Scientist: How does a small protein grip a surface where charged side chains crowd around a few greasy ones? That is the problem at this site on a YcfA family protein from Nostoc, where any polar group a binder buries needs a partner to replace the water it loses.

The target is: MSQQDKLLDKILSGTSDTDIPFAQLWQLLYTLGFEERIRGDHRIFVKADVEEILNLQHKKGKAKSYQIKQVRAVILKYKLGSKNNVSV

The starting minibinder is: QNPPYYTEEDLKGLSLSEKADAYGNNYSAPLLRLVKRRAKKGDKEAQRIYNYYKKYNFDDFFKALGAFAAKNVKDKEAKKVFEEALKLQ

Predicted structure:
Amino acid sequence: MSQQDKLLDKILSGTSDTDIPFAQLWQLLYTLGFEERIRGDHRIFVKADVEEILNLQHKKGKAKSYQIKQVRAVILKYKLGSKNNVSV
Amino acid sequence: QNPPYYTEEDLKGLSLSEKADAYGNNYSAPLLRLVKRRAKKGDKEAQRIYNYYKKYNFDDFFKALGAFAAKNVKDKEAKKVFEEALKLQ
Repeated sequence: MSQQDKLLDKILSGTSDTDIPFAQLWQLLYTLGFEERIRGDHRIFVKADVEEILNLQHKKGKAKSYQIKQVRAVILKYKLGSKNNVSV
Repeated sequence: QNPPYYTEEDLKGLSLSEKADAYGNNYSAPLLRLVKRRAKKGDKEAQRIYNYYKKYNFDDFFKALGAFAAKNVKDKEAKKVFEEALKLQ
């Protein structure tokens, strides 16, 4: 089980949004098909057909916990985690 | 529906810059929809913003979107934050 798979499960469960390594979040978003652009100390993630623009910043190598709420909401809204029970 | 992802409690203790980022994340999707709609109607400001977005010129995009957000967002607390952040740049 990949590091990204473990992180995806943690985010989707909502058990803890703290202490998430930003490098792992970055890699997860890349795996989910987001493109990354750098703007100063921010990382901007965009994906085709996703309206939201994820403007993310870290503190001491960790994602800020409030940012995880949007990441989880976007993953669920667009079913990027492959956990829907709707016909495929 | 695009409800706010972050509440006032979630943002408690954040700096002005962090609050501007968080509110930007809350409202970027509906603001971009408004930008697209106004650009189609010939709004020059909206056309510039949309062009920056299409080119992934995020330096200019976020500067221009911030000014647009300060004028167009209905959330009074978000509006104050966007206005204050603009004064720092």

Colleague: Every structure and change in binding here comes from a model's prediction, not from measurement. Each design builds on the running best, initially the starting sequence, and substitutions are always in the binder.

Scientist: Binder N2, in the opening loop, only grazes target E51, E52 and K77, while F61 in helix 3 rests on target I53. Say we put in N2S and F61I. Gain, loss, or no real change in binding?

Colleague: A predicted loss, so the starting design stays. S2 has no lasting contact, and I61 hardly reaches I53. Poorer cover of that hydrophobic strand residue may be the cost, though the two substitutions aren't separated.

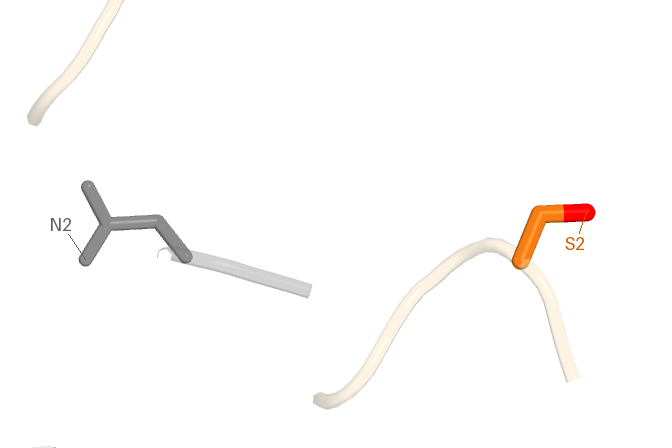
N2S, with the old binder laid onto the new pose and no target residue near enough to draw; close-ups show old side chains gray, new ones orange and target residues blue. Here and below, any dashes link polar atoms that lie close in one sampled model; the text follows the consensus of the predictions, so the two can differ.

Scientist: Binder loop residue Y6 lies against target Y66, Q67, K69 and Q70, and hydrogen-bonds to the Y66 backbone. What's the binding outcome of Y6I?

Colleague: A predicted improvement, making this the running best. I6 merely brushes Q70, but binder A22 gains a backbone hydrogen bond to Q70, and binder N25 meets target L54. Some other polar contacts go. Removing the bulky ring may let helix 1 settle better.

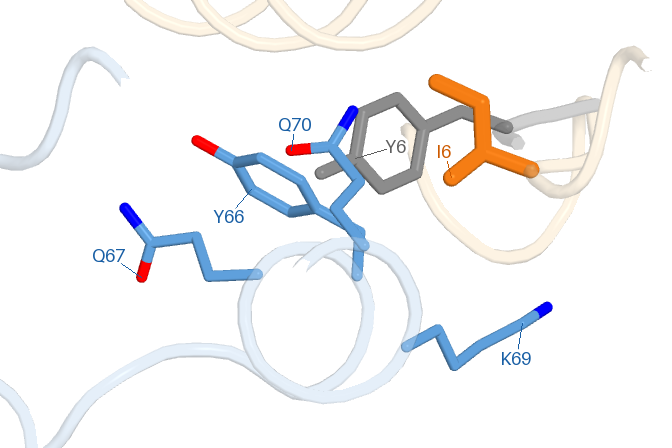
Y6I beside target Y66, Q67, K69 and Q70.

Scientist: Binder L32 in helix 1 touches target I53, and loop residue Y56 touches target R37 and V46. Is the L32M, Y56I variant worse at binding than the running best?

Colleague: No, it's predicted to be better, and both carry forward. M32 keeps I53, while I56 keeps only R37. Binder F62 now reaches I53 too, and binder E18 pairs with target K64. Flexible methionine may ease packing around I53, but neither substitution can take sole credit.

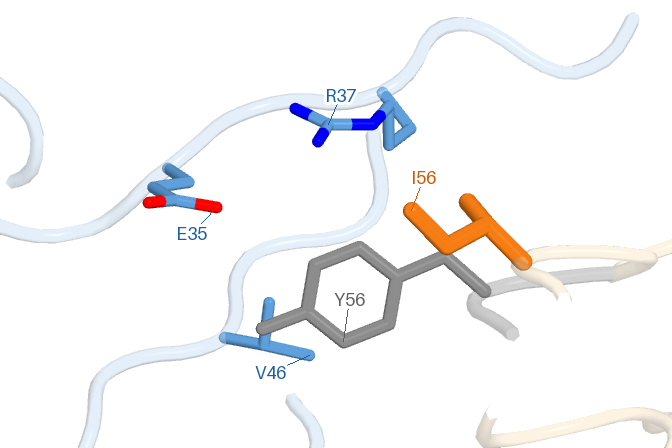
Y56I beside target E35, R37 and V46.

Scientist: In binder helix 1, A29 sits against target E51 and E52, and R33 forms a salt bridge with E51. In helix 3, F58 covers target R37 and I44. Tell me if A29G, R33N and F58T compromise binding.

Colleague: Yes, predicted binding is severely compromised. G29 makes little contact, N33 offers E51 a hydrogen bond instead, and T58 shifts to target R39. Lost aromatic packing, lost charge pairing and glycine's tendency to loosen helices could all contribute.

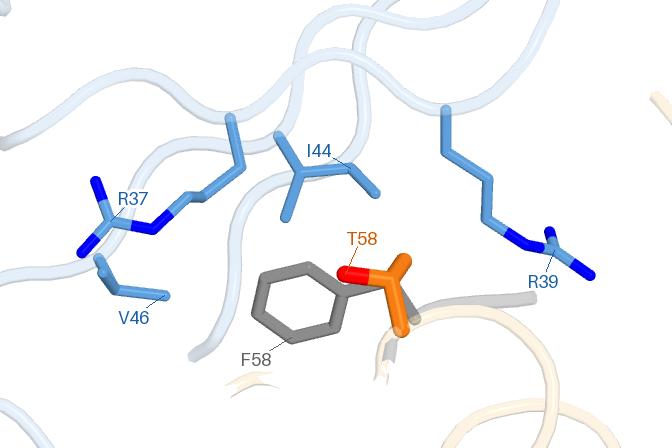
F58T beside target R37, R39, I44 and V46.

Scientist: The binder's own R37, in helix 1, has no lasting target contact. Say we introduce R37K. Gain, loss, or no real change?

Colleague: No real change is predicted, so it isn't kept. Lysine also stays clear of the target and preserves the charge, which probably leaves the interface undisturbed.

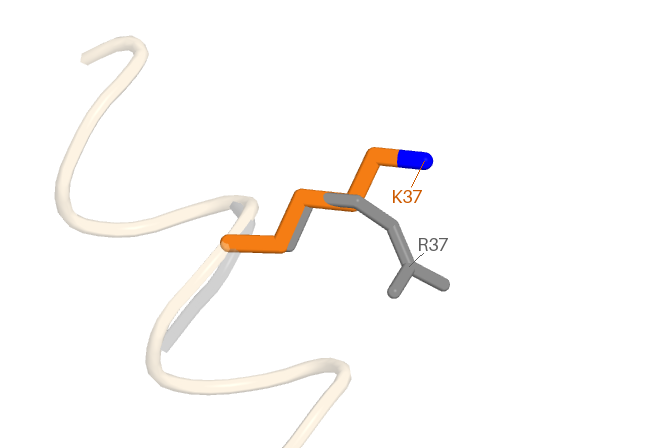
Binder R37K, with no target residue near enough to draw.

Scientist: Binder E18 in helix 1 forms salt bridges with target K59 and K64, and F58 still covers target R37 and I44. What's the outcome of E18K with F58L?

Colleague: A large reduction in predicted binding. K18 puts positive charge beside K59. L58 touches target R37 and R39 but leaves I44, and binder F62 loses target I53 and N55. Charge repulsion and poorer packing on the strands are both plausible causes.

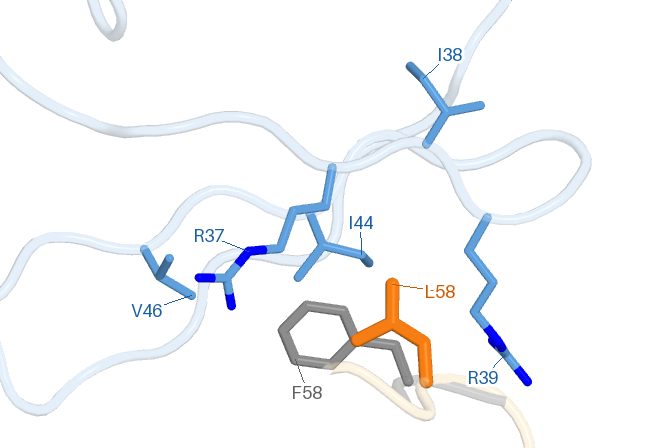
F58L beside target R37, R39, I44 and V46.

Scientist: Binder E18 pairs with those lysines, N26 in helix 1 skims target Q70, and F62 in helix 3 spans target R39, I44, I53 and N55. Is the E18M, N26Y, F62N design worse than the running best?

Colleague: Yes, it's predicted to be worse. M18 lies along target K59, K64 and Y66, Y26 still only skims Q70, and N62 just hydrogen-bonds to N55. I suspect the loss of the broad phenyl ring, which a small amide can't replace, but that isn't isolated.

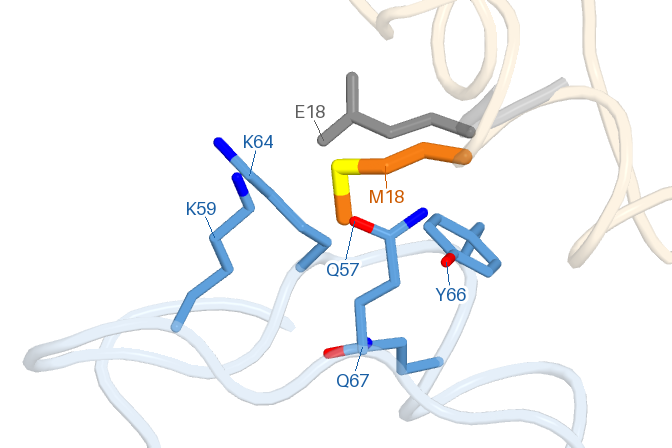
E18M beside target Q57, K59, K64 and Y66.

Scientist: Binder S17, in helix 1, has no steady partner on the target. Tell me if S17E compromises binding.

Colleague: No, predicted binding is intact, though the running best stays. E17 hydrogen-bonds to target Q57 but also approaches the negative target D41, so attraction and repulsion may cancel.

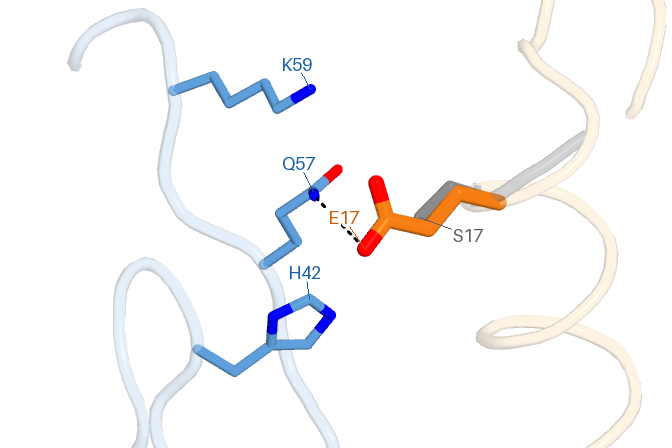
S17E beside target H42, Q57 and K59.

Scientist: Binder loop residue I56 leans on target R37. Say we make I56A. Gain, loss, or no real change?

Colleague: No real change in the prediction, and I56 is retained. Alanine scarcely reaches R37, which suggests that isoleucine's contact there is worth little.

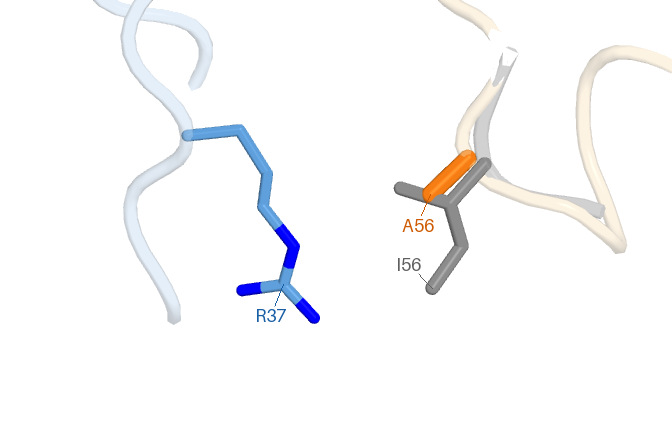
I56A beside target R37.

Scientist: Binder D10, in the opening loop, lies against target K69 and forms a salt bridge with it. What's the binding outcome of D10Y?

Colleague: A predicted reduction. Tyrosine still lies against K69, but the salt bridge is gone. As this is a lone substitution, it suggests that matching the lysine's charge matters more than simply touching it.

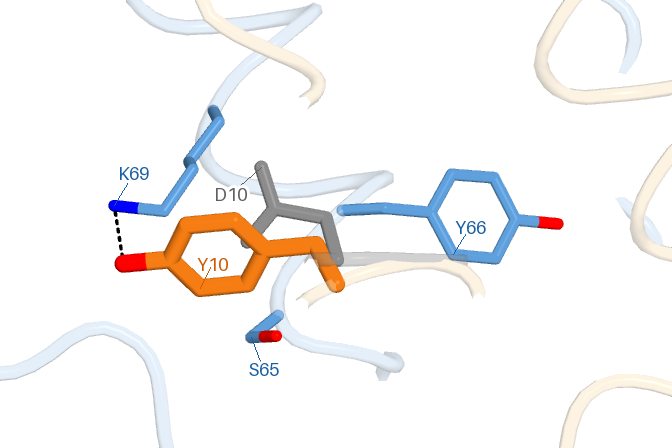
D10Y beside target S65, Y66 and K69.

Scientist: Binder D10 has that salt bridge, and D21 in helix 1 touches and hydrogen-bonds to target H42. Is the D10G, D21Q variant worse than the running best?

Colleague: Yes, far worse in the prediction. G10 lets go of the target. Q21 hydrogen-bonds to target H42, Y66 and Q67 and touches N55. Those extra bonds apparently can't make up for removing acidic groups near a lysine-rich surface, and glycine may also slacken the loop.

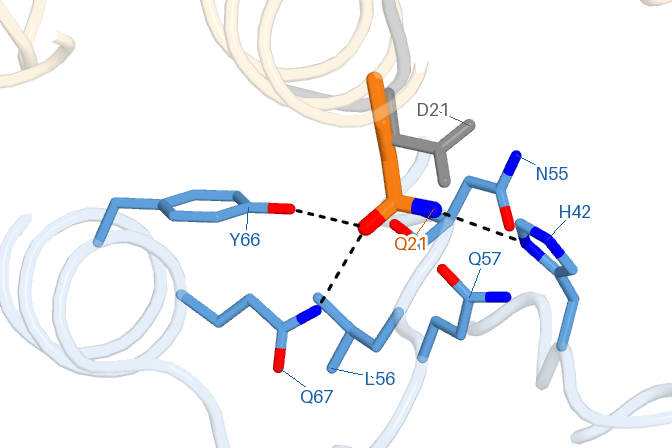
D21Q beside target H42, N55, Y66 and Q67.

Scientist: Binder L14 in the loop and A22 in helix 1 both rest on target Y66, and the A22 backbone bonds to target Q70. Tell me if L14G with A22W compromises binding.

Colleague: Yes, modelled binding is compromised. G14 loses contact, while W22 keeps the backbone bond and presses against Y66 and Q70. Perhaps the leucine is missed, or tryptophan is too bulky where the helix comes close.

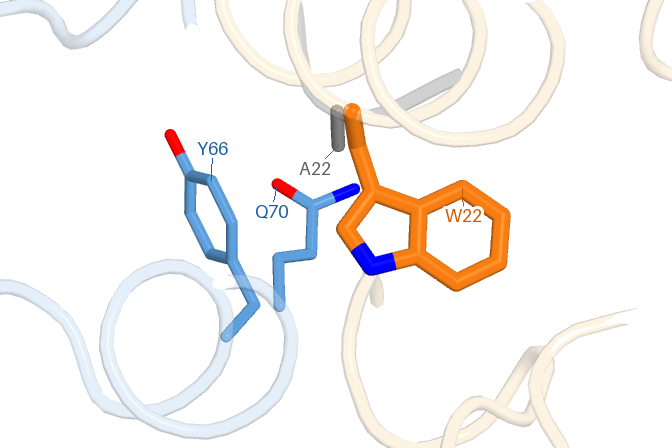
A22W beside target Y66 and Q70.

Scientist: Binder loop residue Y5 grazes target K69 and A73, N26 skims target Q70, and I56 leans on target R37. Say we combine Y5V, N26A and I56Y. Gain, loss, or no real change?

Colleague: A predicted gain, and this becomes the running best. V5 has no steady contact and A26 still skims Q70. The restored Y56 covers target E35, R37 and V46 and hydrogen-bonds to E35. That may help, but an earlier improvement removes this same tyrosine, so trimming positions 5 and 26 may matter as much.

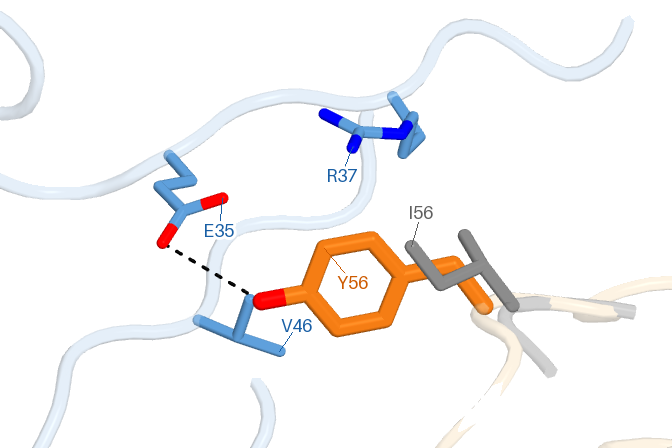
I56Y beside target E35, R37 and V46.

Scientist: In the binder's opening loop, I6 brushes target Q70 and E9 has no regular partner. What's the outcome of I6M with E9P?

Colleague: No meaningful shift in predicted binding, so neither is kept. M6 sits more fully on Q70, and P9 stays off the target. The loop seems to tolerate this pair without benefiting.

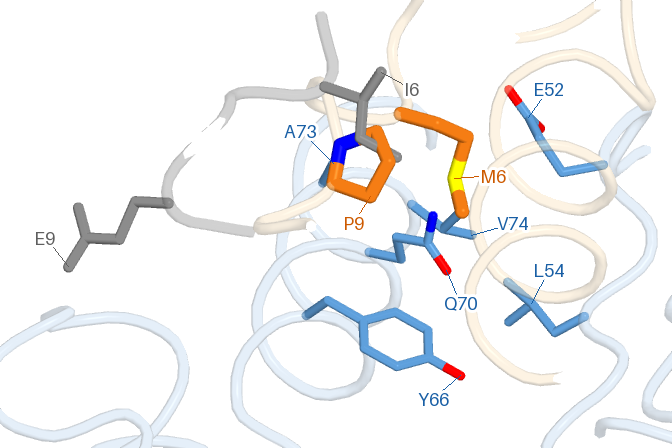
I6M and E9P, with the old binder laid onto the new pose and target residues including Y66, Q70 and A73.

Scientist: Binder E9 is free of the target, M32 touches target I53, and F62 now spans target R39, I44 and N55. Is the E9Y, M32F, F62K design worse than the running best?

Colleague: Yes, it's predicted to be much worse. Y9 stays free and F32 keeps I53, but K62 only grazes target H42, N55 and Q57. Binder D21 also loses H42. A likely contributor is putting a positive side chain where a ring covers isoleucine and arginine, though the other substitutions may share the blame.

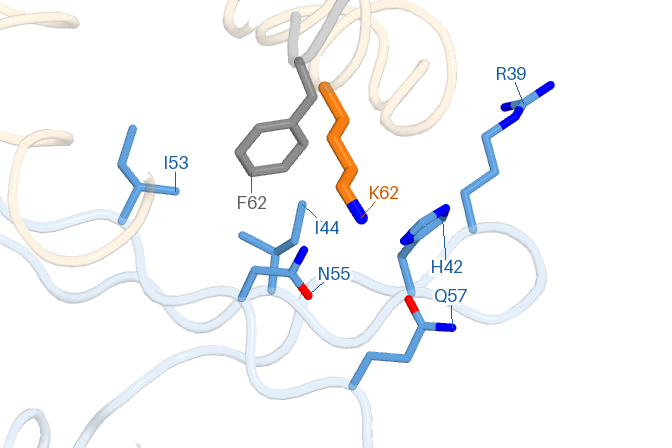
F62K beside target R39, H42, I44 and N55.

Scientist: Binder D10 pairs with target K69, D21 bonds to target H42, and S28 in helix 1 touches target I53 and bonds to its backbone. Tell me if D10M, D21Y and S28R compromise binding.

Colleague: Yes, heavily, according to the prediction. M10 keeps contact but loses the salt bridge. Y21 bonds to H42 and the target's D41 backbone, and R28 preserves serine's contacts. Meanwhile binder N25 loses its packing against target Q70, and binder M32 leaves I53. The larger side chains may disturb the seating of helix 1, on top of removing negative charge.

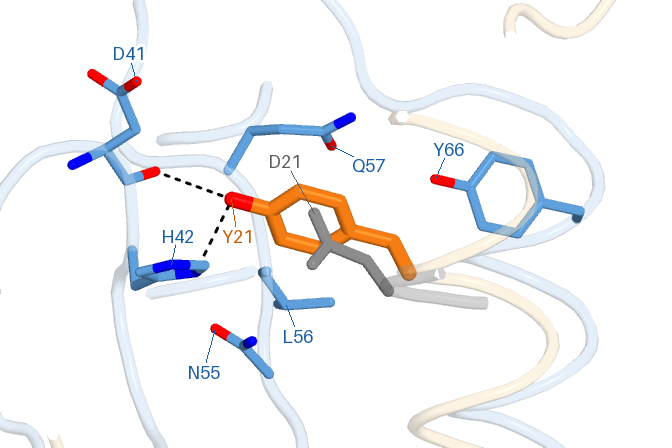
D21Y beside target D41, H42, N55 and Q57.

Scientist: Say we make D21N alone, at the binder aspartate that bonds to target H42. Gain, loss, or no real change?

Colleague: A predicted loss. N21 leaves H42 and bonds instead to target Y66 and the N55 backbone. Asparagine is nearly the same size as aspartate, so the carboxylate itself seems important. That fits the glutamine and tyrosine designs, which fare poorly even while reaching H42.

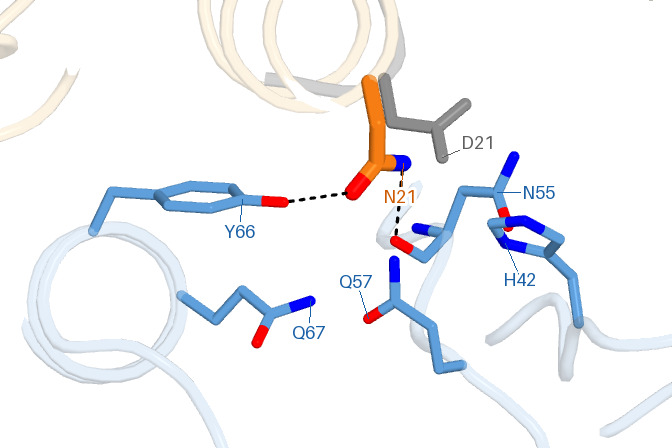
D21N beside target H42, N55 and Y66.

Scientist: Binder E18 forms salt bridges with K59 and K64 in a target loop. What's the binding outcome of E18Q?

Colleague: No meaningful shift is predicted, and E18 stays. Q18 only brushes those lysines and target Q57 and Y66. The salt bridges appear dispensable, perhaps because water competes for them. So their loss alone probably doesn't explain the designs containing E18K or E18M.

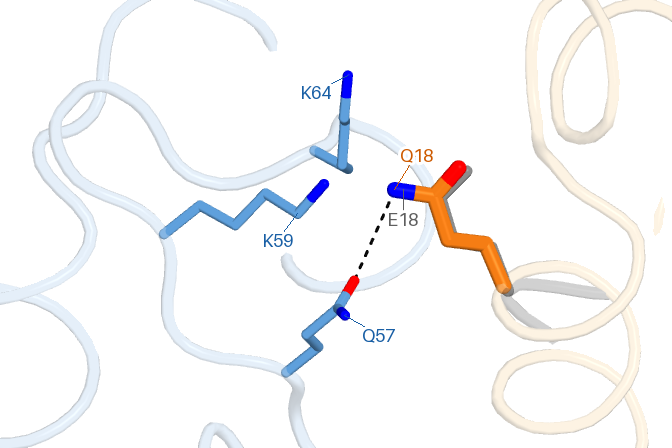
E18Q beside target Q57, K59 and K64.

Scientist: Binder I6 brushes target Q70, while Y56 covers target E35, R37 and V46 and bonds to E35. Is the I6Y, Y56G variant worse than the running best?

Colleague: Yes, predicted binding is worse. Y6 touches target Y66 and hydrogen-bonds to Q70, while G56 loses contact. This agrees with the earlier preference for isoleucine over tyrosine at position 6, though stripping position 56 to glycine may also cost something.

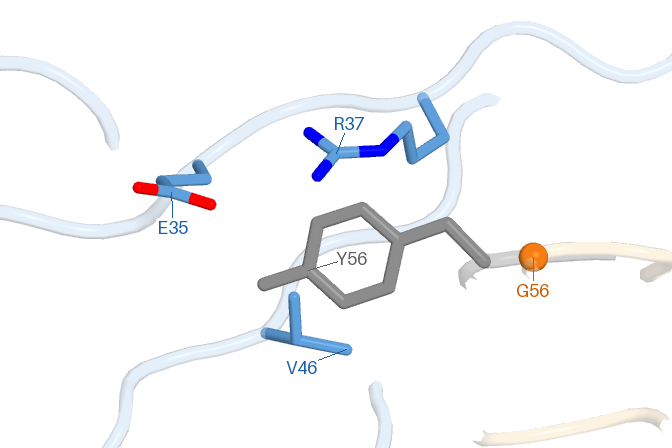
Y56G beside target E35, R37 and V46.

Scientist: Which design is best overall?

Colleague: The one carrying Y5V, Y6I, N26A and L32M, with position 56 back at tyrosine. It's predicted to bind far better than the start, and its interface is modelled with confidence.

Its sequence is: QNPPVITEEDLKGLSLSEKADAYGNAYSAPLMRLVKRRAKKGDKEAQRIYNYYKKYNFDDFFKALGAFAAKNVKDKEAKKVFEEALKLQ

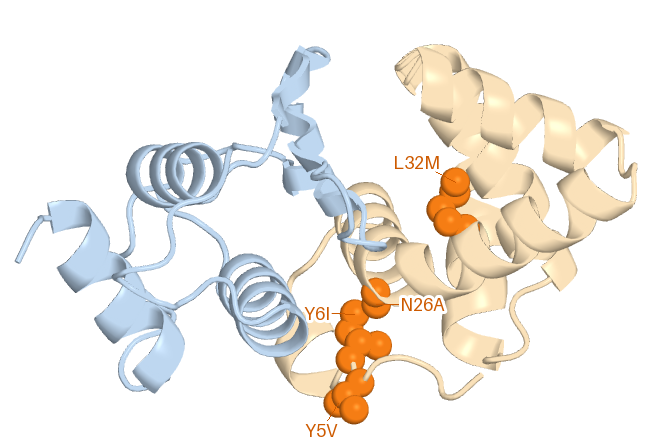
The final complex, with the target pale blue, the binder pale orange and side chains that differ from the start as orange spheres.

Scientist: So what does this target want from a binder?

Colleague: The predictions favor aspartate at binder positions 10 and 21, facing target K69 and H42, each supported by a lone substitution. They also favor phenylalanine at 58 and 62, across target R37, R39 and I44, although that evidence comes from combined substitutions.

In the best model, binder S28, M32, Y53 and F61 surround target I53, binder L14 and A22 meet target Y66, and binder N25 bonds to target N55 and Q70. Binder R33 and D59 pair with target E51 and R39, respectively. Position 6 does better with isoleucine than tyrosine, while 18 tolerates glutamine and 56 shows no clear preference.

The predictions argue against neutralizing those aspartates, replacing the helix 3 rings with smaller or polar groups, or putting glycine at contact positions. They also discourage adding bulk merely to make contacts, since several designs gain hydrogen bonds yet are predicted to bind less well.